# Recognizing a charged surface on a bacterial nucleotidyltransferase domain

The site on this bacterial nucleotidyltransferase domain-containing protein posed a problem of mixed chemistry. Nonpolar side chains lay among lysines, arginines and carboxylates, so a binder had to cover the hydrophobic surface while leaving each nearby charge either a partner or access to water. The binder was an antibody Fv.

Target sequence: MESENKNLLKLKELVTGFLKDEKVTILVFGSRARKENLPFSDVDIGIMPHNGFSDIKLALLREKIEDSSIPYKVDIVNLAEVSQGFRKEVLKDAVIWKD

Starting design: VH: QVQLVQSGAEVKKPGASVKVSCKASGYTYGILGISWVRQAPGQGLEWMGVIYPFDLKDYAQKLQGRVTMTTDTSTSTAYMELRSLRSDDTAVYYCARVEERALPVWGQGTTVTVSS VL: DIQMTQSPSSLSASVGDRVTITCRASEDISDYLSWYQQKPGKAPKLLIYAADRLQTGVPSRFSGSGSGTDFTLTISSLQPEDFATYYCQQGDDNYTFGQGTKLEIK

The predicted pose of the binder on its target:
Amino acid sequence: MESENKNLLKLKELVTGFLKDEKVTILVFGSRARKENLPFSDVDIGIMPHNGFSDIKLALLREKIEDSSIPYKVDIVNLAEVSQGFRKEVLKDAVIWKD
Amino acid sequence: QVQLVQSGAEVKKPGASVKVSCKASGYTYGILGISWVRQAPGQGLEWMGVIYPFDLKDYAQKLQGRVTMTTDTSTSTAYMELRSLRSDDTAVYYCARVEERALPVWGQGTTVTVSS
Amino acid sequence: DIQMTQSPSSLSASVGDRVTITCRASEDISDYLSWYQQKPGKAPKLLIYAADRLQTGVPSRFSGSGSGTDFTLTISSLQPEDFATYYCQQGDDNYTFGQGTKLEIK
């Protein structure tokens, strides 16, 4: 849907802009990566840091998204801090938003 | 926009090793999962293994012990090394990017010939 | 390892024909099934992912269906450029391929 595409693009620009100066790869996974999502379903975002990444910056990003007009629940994970099994499953599904 | 460019053809003798490179362009900081697939002359596609970021990897069971996959994130290059080569390892070796549990982007292939 | 079995191994058809190729997994792979086309001397090209999703740039005469263990690739009206070898690939546990189906001109 057109409004769904605009909201997803808005989220992408917010997240990539917020992390612009960080050496991270930003991924989408789950149903959004497979384009199986229904309108307003959750968005799963993975952050893959390449050298040092602040937990404080991740918390601020979540807060910025929560304070935005974005209409979905956004789940963000730091892939360096999850189990190896979960990380592998995410990386199988993933689509790159930013590298 | 993402492209995978592989190293050139190799001719090897039985017992030797080969290391094929796969350079990703269009990335800024590194590579995602890279799967390696080979194809012997006149045969089908055979999955060899996969390497993901954080040095996560799986190898095909029949190649376990003979194959090593690595990455160099500073050059956005993945490597596949196959040791103790035999004549039936003669094949075209492909790298491919993993996305959505599929392989949407493939390198051009590297021909490896193992002959006495 | 998950085994993938394609049927038929080879097929002869004419331009304009409707063609179906089937793929069976040795265990339930949900919808984690992809289809590829390969022409001689070229790398495989992704056609379908997630069982029924058309890859960008692939003609709409290609379609996929199935879930679980039984999957089908359909070409609704065969064109001259569709004569190639087709592979299925499961993405549930690693990335294993079927043996291929060679589609030849009749």

The structures and the direction of every change in binding were computed, and none was checked by experiment. Numbering is sequential along each chain. Binder residues are marked heavy or light, and all others belong to the target.

In the starting model, heavy Y27, Y29 and L32 of CDR-H1 covered a patch that included target L27, H50, I96 and D99. In CDR-H2, heavy Y52, P53, F54 and L56 lay across the surface around target M48, R87 and L91. CDR-H3 formed backbone hydrogen bonds with target K92 and D93, while the light chain made a smaller footprint around target R34 and K92. Each trial applied an edit to the incumbent, the best design up to that point.

## 1. Heavy K57Y

With heavy K57Y in place, predicted binding was weaker than for the starting design, which remained the incumbent. This CDR-H2 lysine had made no persistent contact, and the tyrosine only grazed target K88. Elsewhere, target K35 gained a salt bridge to heavy E100 and a hydrogen bond from light R53 to its backbone, so the contacts did not explain the decline.

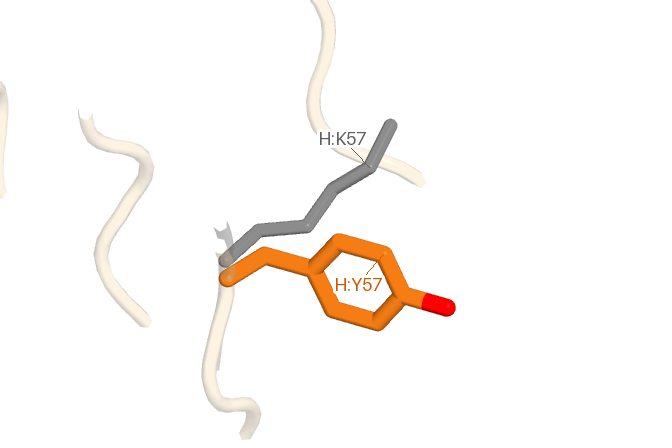
Heavy K57Y, with the old side chain gray and the new one orange; target residues, blue in close-ups, were too distant to be drawn here. In every panel, a dashed line is a polar contact in that particular model; the text goes by what most predictions agree on, which may be fewer bonds.

## 2. Heavy D58Y

For binding to the target, heavy D58Y was predicted to be detrimental, and it was dropped. The CDR-H2 aspartate had formed a salt bridge with target K88, which a neutral tyrosine could not reproduce. That loss was a plausible cause, although the variant could not be placed reliably on the target.

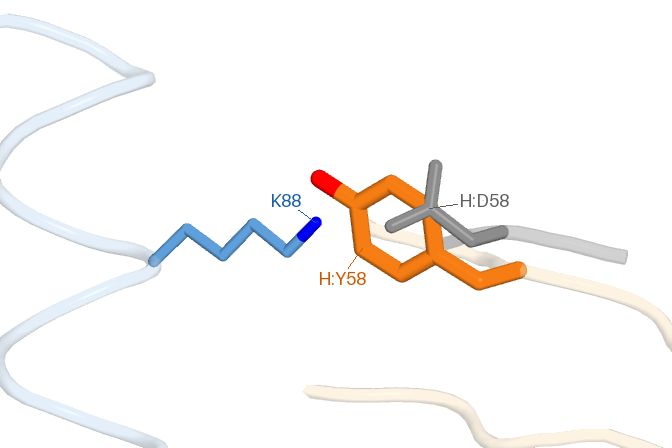
Heavy D58Y, shown with target K88.

## 3. Heavy Y29F

The edit heavy Y29F was made in CDR-H1. The computed outcome was a decline, and the incumbent stood. The tyrosine had rested against target K23, H50 and D99, all polar residues. Phenylalanine lacks only the hydroxyl, suggesting that this group suited those surroundings, but the variant's pose was too uncertain to show what had changed.

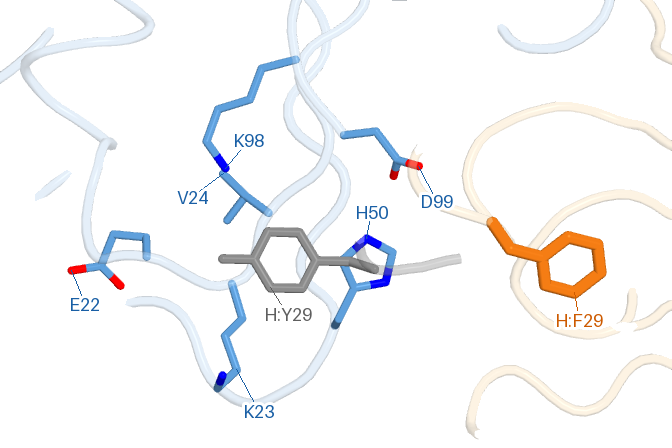
Heavy Y29F laid onto the earlier design's pose, with target residues including K23, H50 and D99.

## 4. Heavy Y29L

With heavy Y29L, modelled binding was weaker than for the incumbent, so the tyrosine stayed. Leucine held no lasting contact with target K23, H50 or D99. Although heavy I31 gained contact with target T25, heavy L32, F54 and E99 lost their packing against target L27, L79 and V95, respectively. The shorter, branched side chain appeared to alter the seating of all three heavy loops.

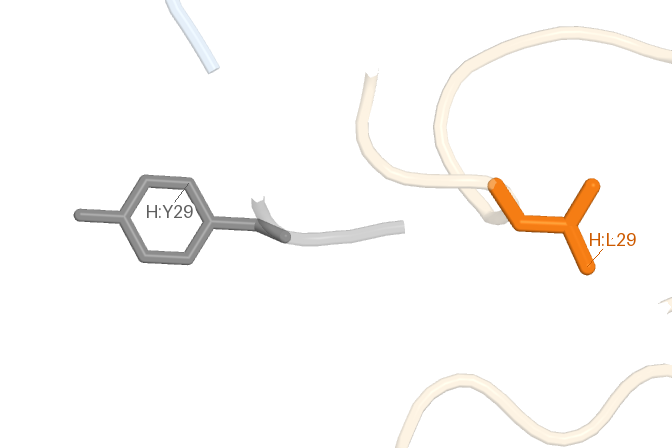
Heavy Y29L, with the old binder laid onto the new pose and no target residue near enough to be drawn.

## 5. Heavy F54Y

For predicted binding, heavy F54Y was beneficial, and the variant became the incumbent. The CDR-H2 phenylalanine had lain against target M48, L79, A80 and R87, and tyrosine kept all of these except L79. A hydroxyl may have suited this boundary between nonpolar side chains and an arginine, but no new hydrogen bond appeared to account for the gain.

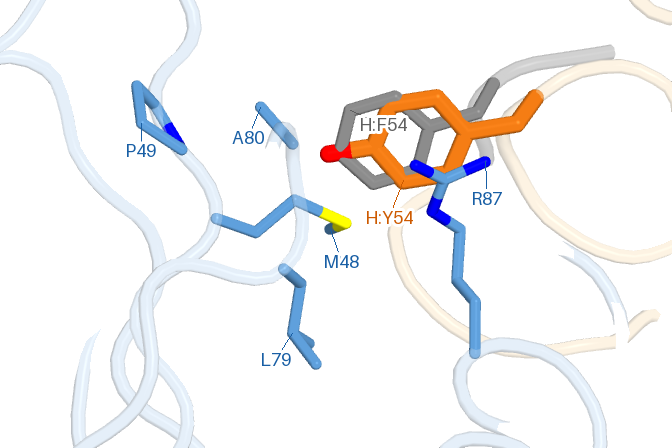
Heavy F54Y among target M48, P49, L79, A80 and R87.

## 6. Heavy I31L

CDR-H1 received the edit heavy I31L. The prediction was essentially no change, and the edit was not kept. In the incumbent, the isoleucine touched target T25, M48, I96 and D99, whereas leucine only brushed M48. The packing lost in this exchange of isomers had apparently contributed little.

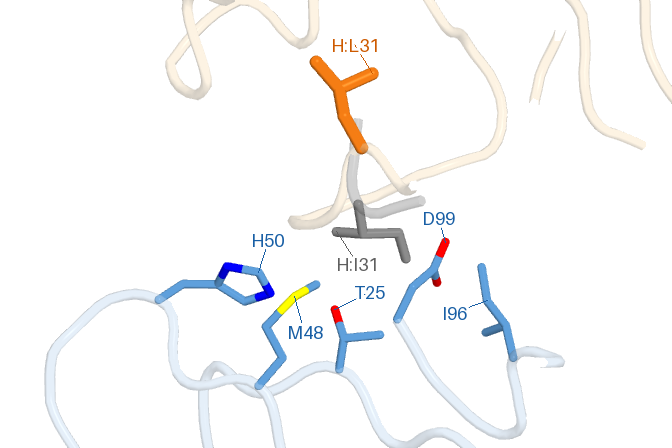
Heavy I31L with target T25, M48, H50, I96 and D99.

## 7. Heavy E100R

With heavy E100R in place, computed binding was stronger than for the incumbent, and the edit was carried forward alongside heavy F54Y. The CDR-H3 glutamate had contacted target V95 and paired its backbone with those of D93 and A94. Arginine retained the V95 and D93 interactions, extended over target A33 and R34, and hydrogen-bonded to the backbone of A33. Heavy Y54 also gained contact with target L79.

Arginine's length and hydrogen-bond donors probably let it use a surface that glutamate could not. The gain came despite a new close approach between the positive charges of heavy R101 and target R34.

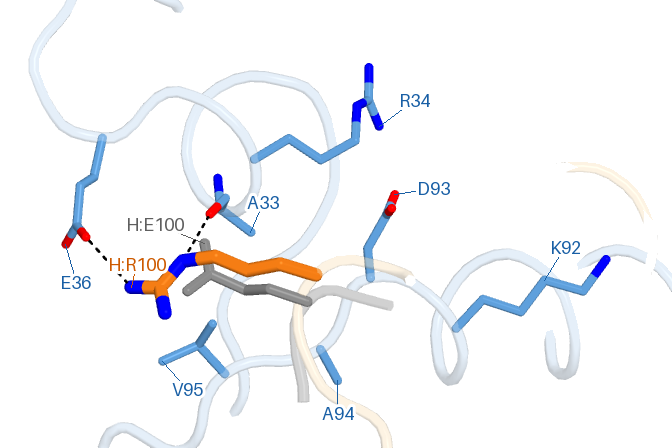
Heavy E100R with target residues including A33, R34, E36, D93 and V95.

## 8. Heavy Y29N

For modelled binding, heavy Y29N was detrimental, and it was set aside. Asparagine touched and hydrogen-bonded to target D99 but gave up the tyrosine's contacts with K23 and H50. Heavy Y54 also lost target L79, and heavy E99 lost target V95. Polarity without the ring's reach seemed insufficient.

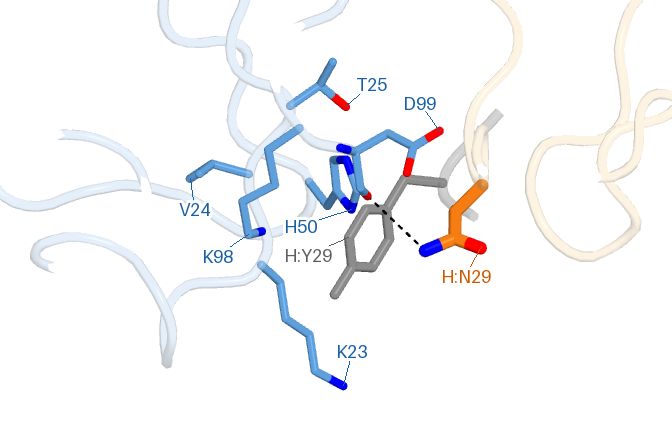
Heavy Y29N with target residues including K23, H50 and D99.

## 9. Heavy R100D

The edit heavy R100D reversed a charge in CDR-H3. The predicted outcome was a large decline, and arginine was retained. Aspartate only skimmed the target, losing the hydrogen bonds to A33 and D93 and the close packing against A33, R34 and V95. Heavy T28 also lost packing and a hydrogen bond at target D99, and heavy V98 separated from target K92. A short side chain with no donor probably could not span this site, and the disturbance reached beyond its own loop.

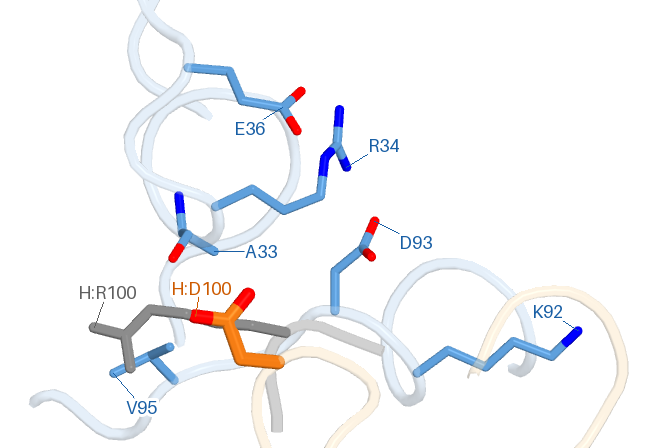
Heavy R100D with target A33, R34, E36, K92, D93 and V95.

## 10. Heavy Y29T

With heavy Y29T, binding was expected to be weaker, and the incumbent was unchanged. Threonine made only glancing contact with target H50 and D99 and none with K23, while heavy E99 lost target V95. A hydroxyl held close to the backbone was apparently no substitute for one at the end of a ring.

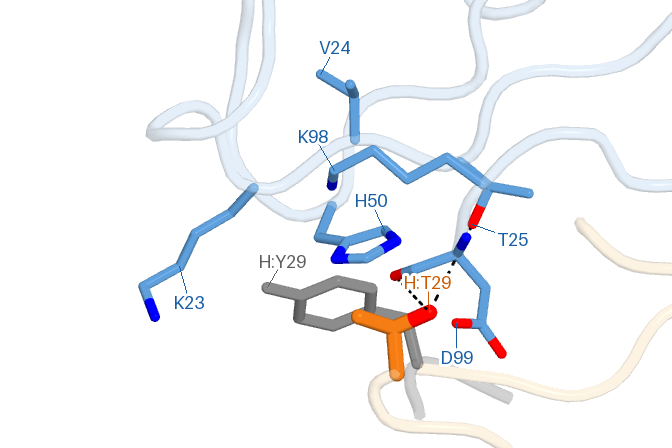
Heavy Y29T with target residues including K23, H50 and D99.

## 11. Light Y49S

For binding to the target, light Y49S was computed to be detrimental, and it was discarded. This framework tyrosine had only grazed target R34, and serine made no sustained contact. So small a difference hardly explained the result, though the ring may have supported neighbouring loops.

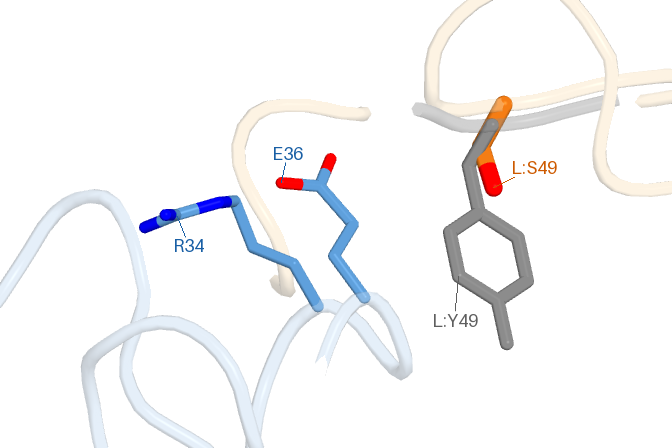
Light Y49S with target R34 and E36.

## 12. Heavy R101Y

CDR-H3 received the edit heavy R101Y. Modelled binding declined, and the incumbent held. The arginine had formed salt bridges with target E89 and D93 while lying near the like charges of R34 and K92. Tyrosine kept the backbone hydrogen bond with target K92 and rested against R34, K92 and D93, but could form neither bridge. The ion pairs seemed to be worth more than the added packing and the relief of repulsion.

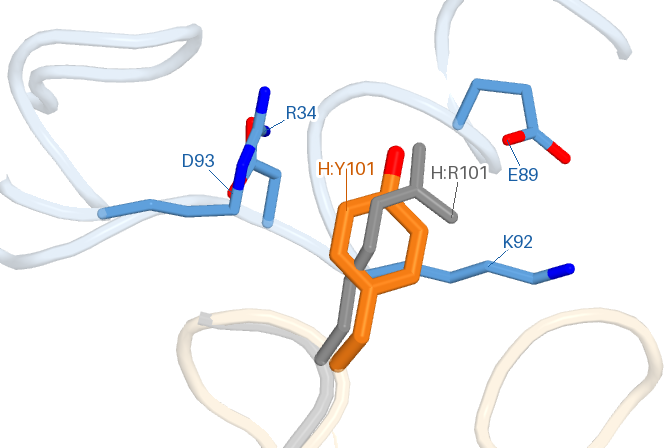
Heavy R101Y with target R34, E89, K92 and D93.

## 13. Heavy R101H

With heavy R101H in place, predicted binding was weaker than for the incumbent, which kept its arginine. Histidine preserved the backbone bond to target K92 and contacted K92 and D93, but the salt bridges to E89 and D93 disappeared. Since histidine is shorter and mostly uncharged at neutral pH, this supported the inference that these carboxylates favored a long cation.

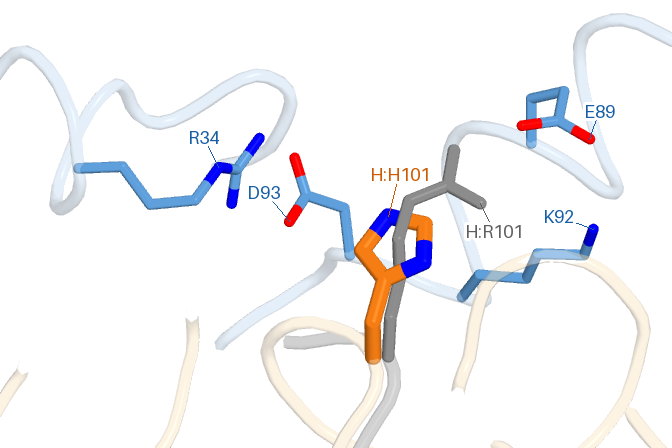
Heavy R101H with target R34, E89, K92 and D93.

## 14. Heavy Y29S

For computed binding, heavy Y29S was detrimental, and it was not adopted. Serine kept a hydrogen bond from its backbone to target D99 but none of the ring's packing. Heavy T28 replaced heavy Y27 against target I96 and lost its own hydrogen bonds to D99, suggesting that CDR-H1 had shifted without the tyrosine.

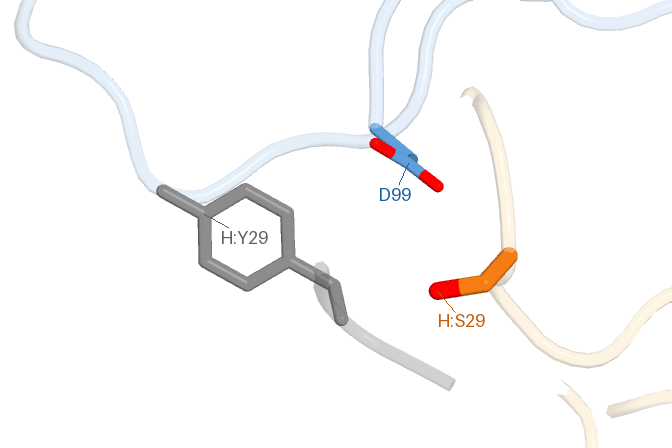
Heavy Y29S and target D99, with the old binder laid onto the new pose.

## 15. Light Y95W

The edit light Y95W was made in CDR-L3. The predicted outcome was an improvement, and the variant became the incumbent. Tyrosine had scarcely reached target K92, whereas tryptophan lay against it, probably because the larger indole offered more surface to the lysine's methylene chain. Heavy D58 and R101 also gained packing against target K88 and D93, respectively, and light D31 formed a salt bridge with target R34. Part of the benefit may therefore have been indirect.

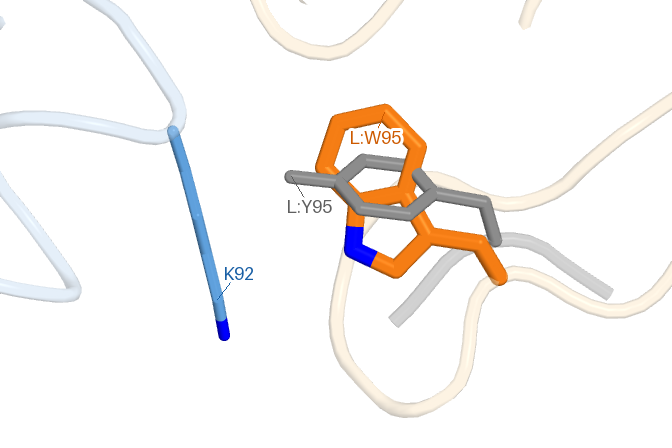
Light Y95W with target K92.

## 16. Heavy R100E

With heavy R100E restoring the original glutamate, modelled binding was weaker than for the incumbent, and arginine stayed. By this stage the arginine also formed a salt bridge with target E36. Glutamate lost that bridge and the interactions with target A33, R34 and D93, keeping V95 and adding a hydrogen bond from its backbone to target R32. Light D31 lost its salt bridges to target R34 and K35. Easing the like-charge approach of heavy R101 to target R34 evidently did not compensate.

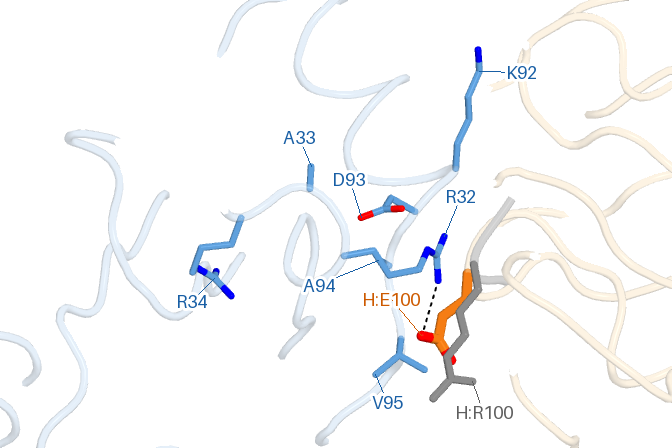
Heavy R100E with target residues including R32, A33, R34, D93 and V95.

## 17. Heavy T28K

For predicted binding, heavy T28K was neutral, and the incumbent was retained. At this CDR-H1 position, threonine and lysine both touched target D99 and hydrogen-bonded to it through their backbone. The added charge formed no salt bridge, consistent with an interaction that depended mainly on the main chain.

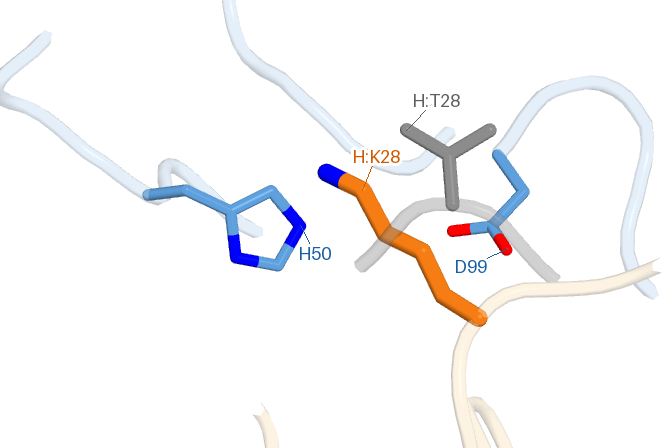
Heavy T28K with target H50 and D99.

## The final design and the preferences of the site

The best design combined heavy F54Y, heavy E100R and light Y95W. It was predicted to bind far better than the starting design, and its interface was modelled with confidence.

Final design: VH: QVQLVQSGAEVKKPGASVKVSCKASGYTYGILGISWVRQAPGQGLEWMGVIYPYDLKDYAQKLQGRVTMTTDTSTSTAYMELRSLRSDDTAVYYCARVERRALPVWGQGTTVTVSS VL: DIQMTQSPSSLSASVGDRVTITCRASEDISDYLSWYQQKPGKAPKLLIYAADRLQTGVPSRFSGSGSGTDFTLTISSLQPEDFATYYCQQGDDNWTFGQGTKLEIK

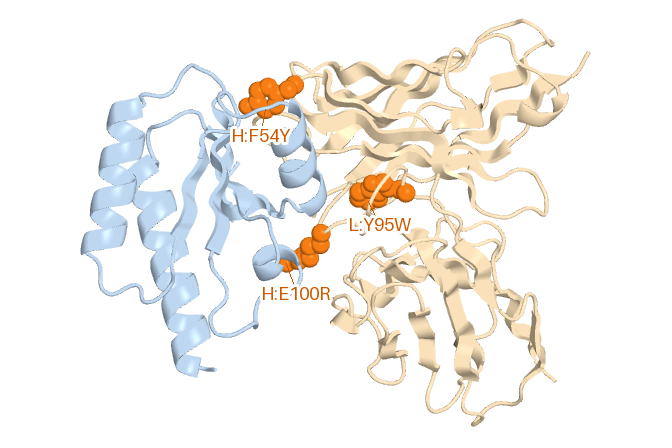
The whole final complex, with the target pale blue, the binder pale orange and the side chains that differ from the start as orange spheres.

The predictions favored two arginines in CDR-H3, even though the surface was rich in positive charge. Heavy R100 reached the backbone of target A33 and the carboxylate of E36, while heavy R101 bridged target E89 and D93. Backbone hydrogen bonds to target K92 and D93 accompanied these side-chain contacts. Acidic residues suited places where they met a cation, as heavy D58 did at target K88. Light D31 and D52 paired similarly in the region of target R34 and K35, although neither was tested by an edit.

The predictions also favored particular aromatic rings: tyrosine at heavy 29 against target K23, H50 and D99, tyrosine at heavy 54 beside target M48 and R87, and tryptophan at light 95 against target K92. Heavy Y27, L32, Y52, P53 and L56 supplied further packing but were never varied. Heavy 28 tolerated lysine and heavy 31 tolerated leucine, without predicted gain.

The changes to avoid, by these predictions, were an acid at heavy 100, especially aspartate, removal of the charge at heavy 58 or 101, and loss of either the ring or the hydroxyl at heavy 29. Heavy K57 and light Y49 were also preferred to the replacements tried, so a residue with little direct contact was not necessarily free to change.